# Shaping a minibinder against Crl

A proline in a surface loop is the landmark of this site on the sigma factor-binding protein Crl. The starting 67-residue minibinder lays its first helix against that ring and runs its third strand along the neighbouring surface.

Target sequence: MTVAIKKMPSRGRLFKLFTDLGPYFRKLQSTQDSFFFDCLEICVDAAADPAEREFYGWWAMLYRTDDGFEFERFDGLFDKQGDWTAHKFKKAEQKQIDAAFETFLLNITALIEEETGSTLCAREATLTEV

Starting binder: MLKVYLEKDGKIVIFERFKDKPKNIEEVVVKLQKKHDRDFYYWKDGDDFYLKDIDTKKVYKVKFENA

All structures and effects on binding here are computed, not measured. Each variant is made from the baseline, the best design so far, and its substitutions carry forward only if it improves on that design.

## Variant 1

Valine 30 to leucine on the binder: predicted binding falls below the baseline. In the helix, valine rests against Crl's Gly22 and Pro23. Leucine keeps Gly22 but trades the proline for Asp20, suggesting that a longer side chain fits this loop less well.

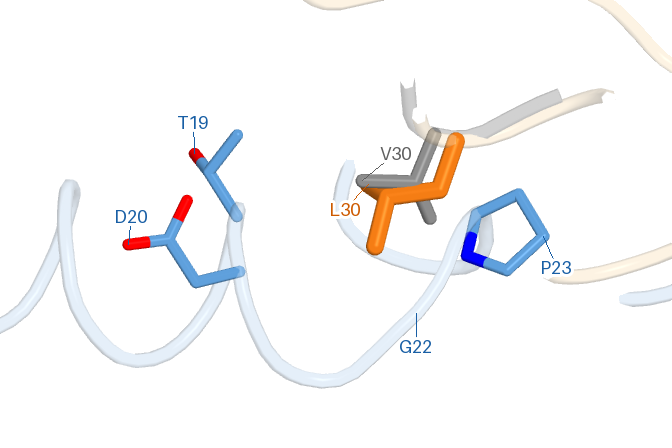
Valine 30 to leucine, old side chain gray and new orange, with Crl's Thr19, Asp20, Gly22 and Pro23 in blue. The close-ups each come from a single predicted structure, whose polar contacts are dashed; the discussion ignores those that don't recur across predictions.

## Variant 2

Next is tyrosine 41 to histidine. Predicted affinity improves, and this becomes the baseline. On the third strand, histidine keeps the hydrogen bond to Crl's Asp38 and the packing against Leu40 and Phe78, but leaves Arg26. Nearby, binder Asp39 gains a salt bridge to Crl's Lys27 and a hydrogen bond to its backbone. The smaller ring may let this stretch settle more comfortably.

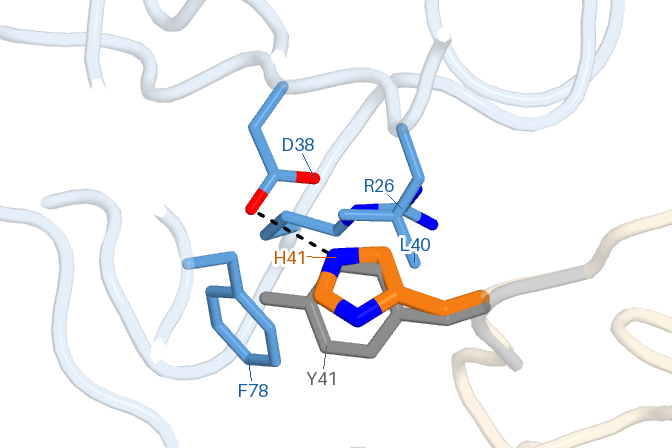
Tyrosine 41 to histidine, with Crl's Arg26, Asp38, Leu40 and Phe78.

## Variant 3

The variant with glutamate 26 to arginine, glutamine 33 to phenylalanine and lysine 52 to glycine is predicted to bind far worse. In the baseline, binder Glu26 and Gln33 touch Crl's Pro23 and hydrogen-bond to Tyr24 and Arg26 respectively, while binder Lys52 only grazes the target. The variant cannot be placed reliably, so there are no new contacts to interpret, and no one substitution can be blamed.

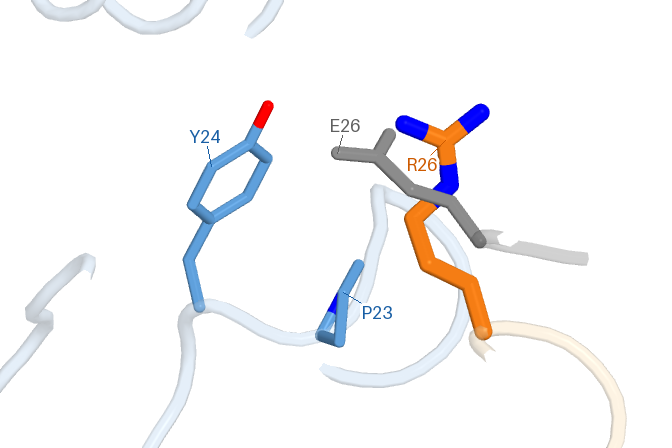
Glutamate 26 to arginine, with Crl's Pro23 and Tyr24.

## Variant 4

Once aspartate 39 to glutamate, histidine 41 to asparagine and isoleucine 54 to valine are introduced, modelled binding is neither tighter nor weaker. Glutamate keeps the bond to the backbone of Crl's Lys27 but loses the salt bridge. Asparagine preserves the hydrogen bond to Crl's Asp38, and valine still meets Arg26, so much of the chemistry survives.

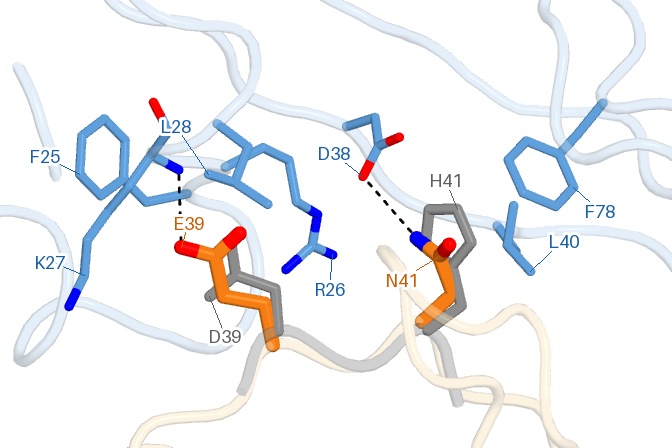
Histidine 41 to asparagine and aspartate 39 to glutamate, with Crl's Arg26, Lys27, Asp38, Leu40 and Phe78.

## Variant 5

Valine 30 to phenylalanine on the binder: predicted binding drops sharply. Valine sits against Crl's Gly22 and Pro23, whereas phenylalanine yields no trustworthy model of the complex. Together with the leucine result, this suggests there is little spare room here.

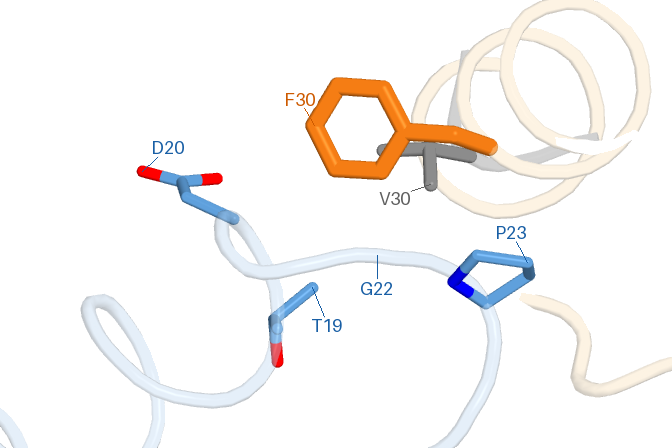
Valine 30 to phenylalanine, with Crl's Thr19, Asp20, Gly22 and Pro23.

## Variant 6

Now take phenylalanine 40 to isoleucine, aspartate 45 to glutamate and isoleucine 54 to arginine. Computed affinity worsens greatly. Binder position 40 keeps its backbone hydrogen bond to Crl's Arg26, and position 45 its salt bridge to Arg53. The new arginine merely brushes Arg26, where isoleucine packed, perhaps because like charges repel. Binder Asp39 also loses Crl's Lys27, and binder Trp43 loses Pro50. No single cause is isolated.

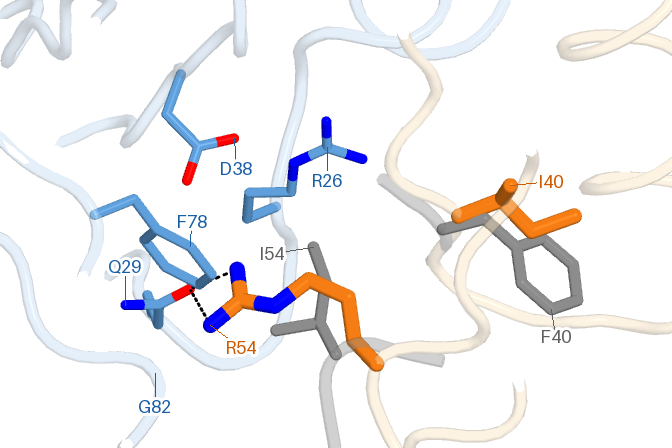
Isoleucine 54 to arginine and phenylalanine 40 to isoleucine, with Crl's Arg26, Gln29, Asp38 and Phe78.

## Variant 7

With glutamine 33 to tyrosine, lysine 34 to arginine and histidine 41 to valine, the variant is expected to bind much worse. Valine cannot hydrogen-bond to Crl's Asp38 as histidine does, tyrosine drops the bond to Arg26, and arginine keeps the Asp20 salt bridge but leaves Thr19. Binder Glu26 and Val30 also lose Crl's Tyr24 and Pro23 respectively. Any of these losses could contribute.

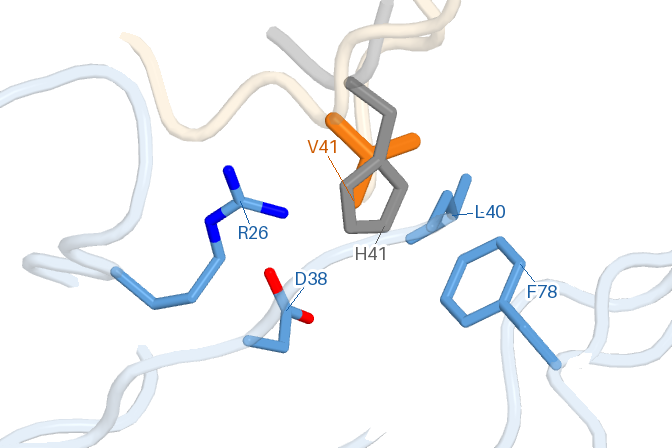
Histidine 41 to valine, with Crl's Arg26, Asp38, Leu40 and Phe78.

## Variant 8

Once aspartate 39 to glutamate, phenylalanine 40 to tyrosine and aspartate 45 to leucine are in place, predicted binding tightens, and all three join the baseline. Leucine exchanges a salt bridge with Crl's Arg53 for packing against Cys43, Ala46 and Arg53, which binder Trp43 now touches too. Glutamate retains the bond to the backbone of Crl's Lys27 without the salt bridge, tyrosine retains the backbone bond to Arg26, and binder Glu26 loses Crl's Tyr24. The added nonpolar packing may outweigh the losses, but the substitutions share the credit.

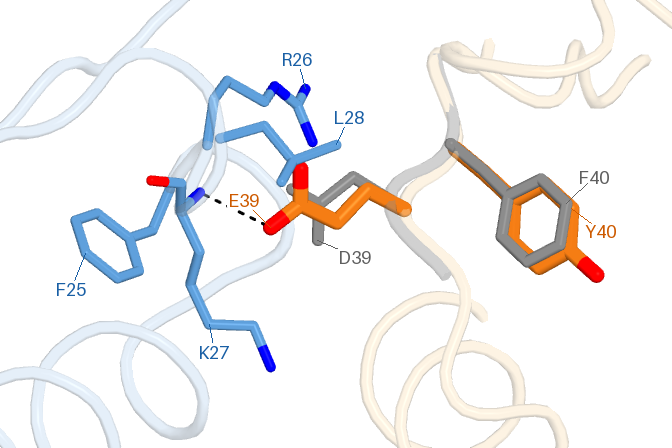
Aspartate 39 to glutamate and phenylalanine 40 to tyrosine, with Crl's Phe25, Arg26, Lys27 and Leu28.

## Variant 9

Leucine 32 to valine on the binder: computed binding goes down. Neither residue touches Crl consistently, so contacts do not explain it. Valine may support the helix less well, being smaller and branched near the backbone.

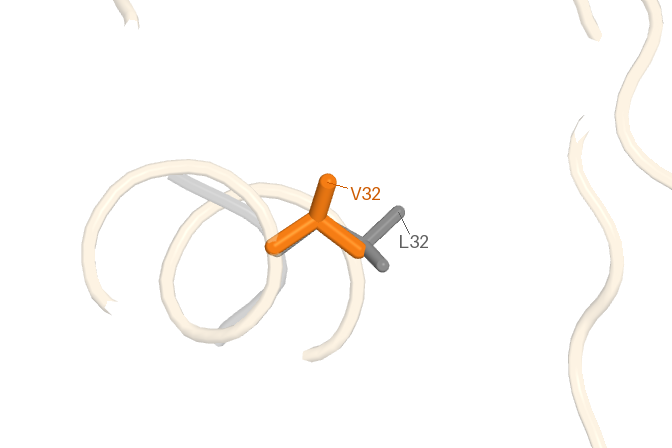
Leucine 32 to valine, with no Crl residue close enough to draw.

## Variant 10

Here isoleucine 54 to valine comes alone. Predicted affinity holds. Both side chains reach Crl's Arg26 from a binder loop, so the extra carbon seems dispensable.

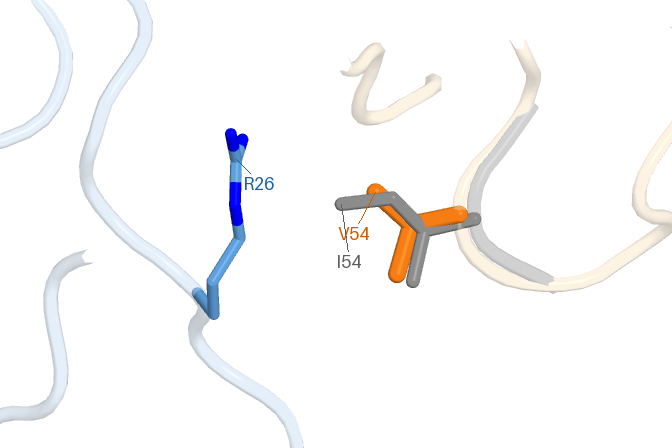
Isoleucine 54 to valine, with Crl's Arg26.

## Variant 11

As for aspartate 55 to glutamine, this variant is modelled to bind about the same. The loop aspartate has no stable partner on Crl; glutamine reaches its Leu28, apparently to little effect.

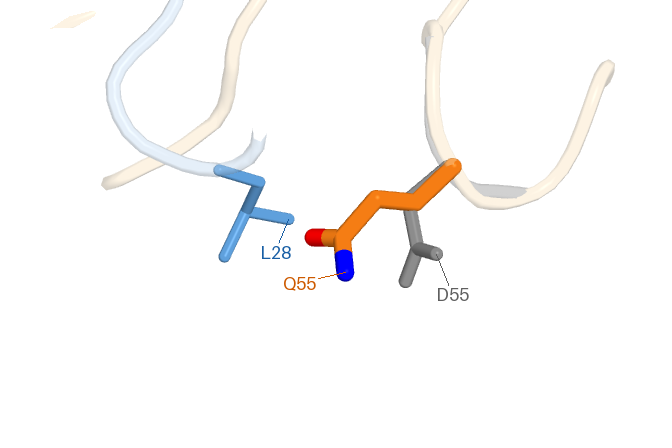
Aspartate 55 to glutamine, with Crl's Leu28.

## Variant 12

Once tyrosine 40 to glutamate is introduced, predicted binding weakens. The backbone hydrogen bond to Crl's Arg26 survives, but binder Leu45 loses Crl's Cys43. The ring may help position the third strand.

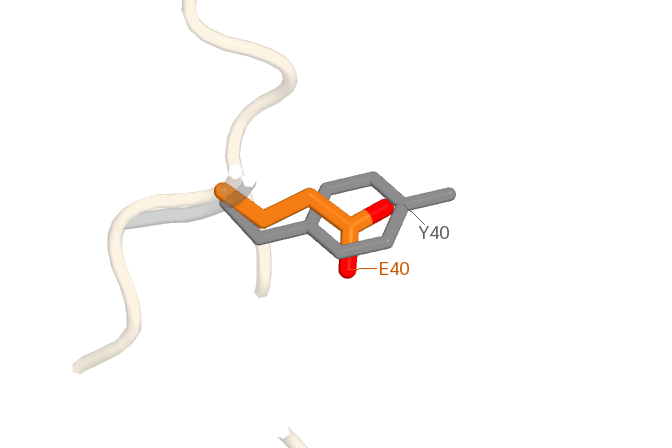
Tyrosine 40 to glutamate, with no Crl residue near enough to show.

## Variant 13

Aspartate 37 to asparagine on the binder: computed binding is level with the baseline. This loop aspartate pairs with Crl's Lys27 in the starting design, but now neither it nor asparagine makes a lasting contact, which may be why the charge matters little.

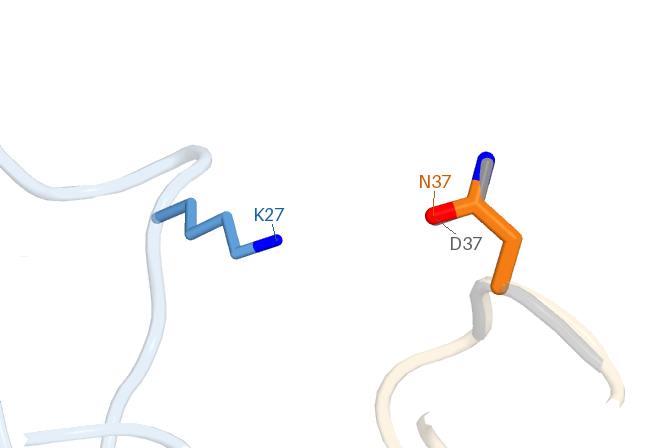
Aspartate 37 to asparagine, with Crl's Lys27.

## Variant 14

Consider tyrosine 42 to histidine. Expected affinity is maintained. Histidine keeps Crl's Pro23 and adds Tyr24, which binder Glu26 also regains, while binder Gln33 loses Pro23. These shifts may simply cancel.

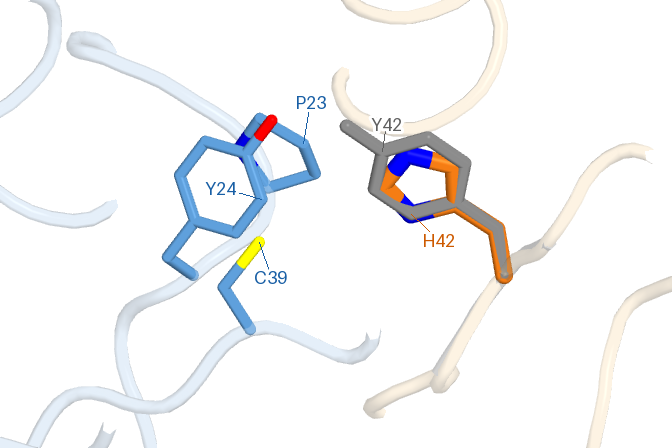
Tyrosine 42 to histidine, with Crl's Pro23, Tyr24 and Cys39.

## Variant 15

The leucine 45 to histidine variant is predicted to bind worse. Leucine covers Crl's Cys43, Ala46 and Arg53; histidine keeps only Ala46, and binder Trp43 loses Arg53. This patch seems to prefer an aliphatic side chain to a polar ring.

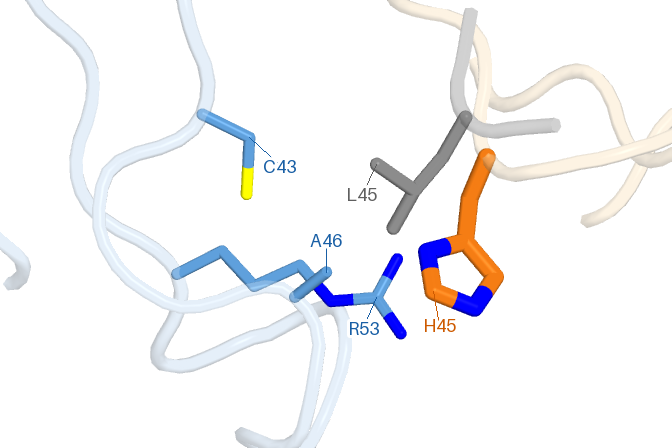
Leucine 45 to histidine, with Crl's Cys43, Ala46 and Arg53.

## Variant 16

With aspartate 47 to isoleucine introduced, modelled binding is neither stronger nor weaker. The chemical change is considerable, but neither side chain steadily engages Crl from this loop.

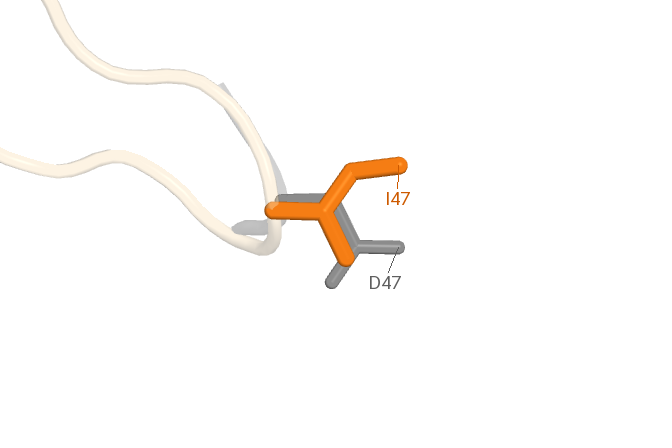
Aspartate 47 to isoleucine, with no Crl residue close enough to draw.

## Variant 17

Tyrosine 40 to glutamine on the binder: predicted binding declines. The backbone bond to Crl's Arg26 persists, so contacts offer no explanation. Since neutral glutamine and charged glutamate both fall short, loss of the ring is a likelier cause than charge.

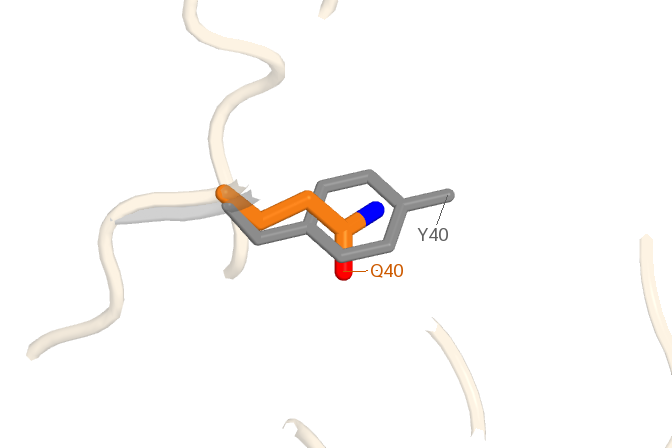
Tyrosine 40 to glutamine, with no Crl residue near enough to show.

## The best design

Variant 8 is the best overall, with a confidently modelled interface and far better predicted binding than the start. It carries aspartate 39 to glutamate, phenylalanine 40 to tyrosine, tyrosine 41 to histidine and aspartate 45 to leucine.

Final binder: MLKVYLEKDGKIVIFERFKDKPKNIEEVVVKLQKKHDREYHYWKLGDDFYLKDIDTKKVYKVKFENA

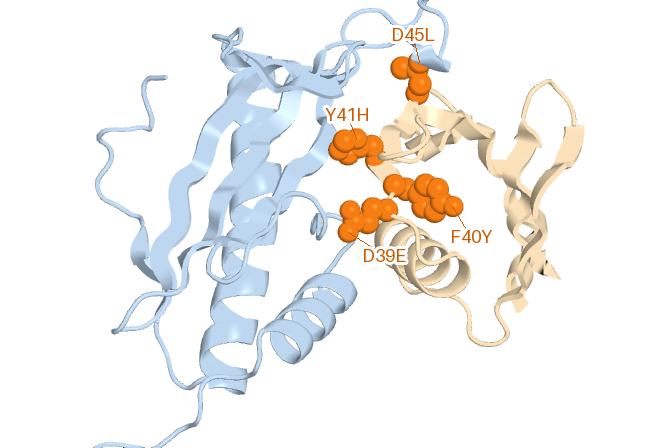
The final complex, with Crl pale blue, the binder pale orange and side chains that differ from the start as orange spheres.

## What Crl wants from a binder

The predictions favor an interface carried by the binder's third strand and first helix. On the strand, they favor an aromatic residue at 40, whose backbone bonds to Crl's Arg26, and a compact hydrogen-bonding residue such as histidine at 41, facing Crl's Asp38. Leucine at 45 suits Crl's Cys43, Ala46 and Arg53, with binder Trp43 alongside on Crl's Phe55. Tyrosine or histidine serves at 42.

On the helix, they favor a small valine at 30 against Crl's Gly22 and Pro23, with leucine retained at 32. In the binder's loops, an acidic residue at 39 reaches the backbone of Crl's Lys27, and isoleucine or valine at 54 covers its Arg26. Positions 37, 47 and 55 tolerate the substitutions tried.

The predictions argue against added bulk at binder position 30, valine at 32, glutamate or glutamine at 40, and histidine at 45. Valine at 41 and arginine at 54 are also suspect, though each appears only alongside other substitutions.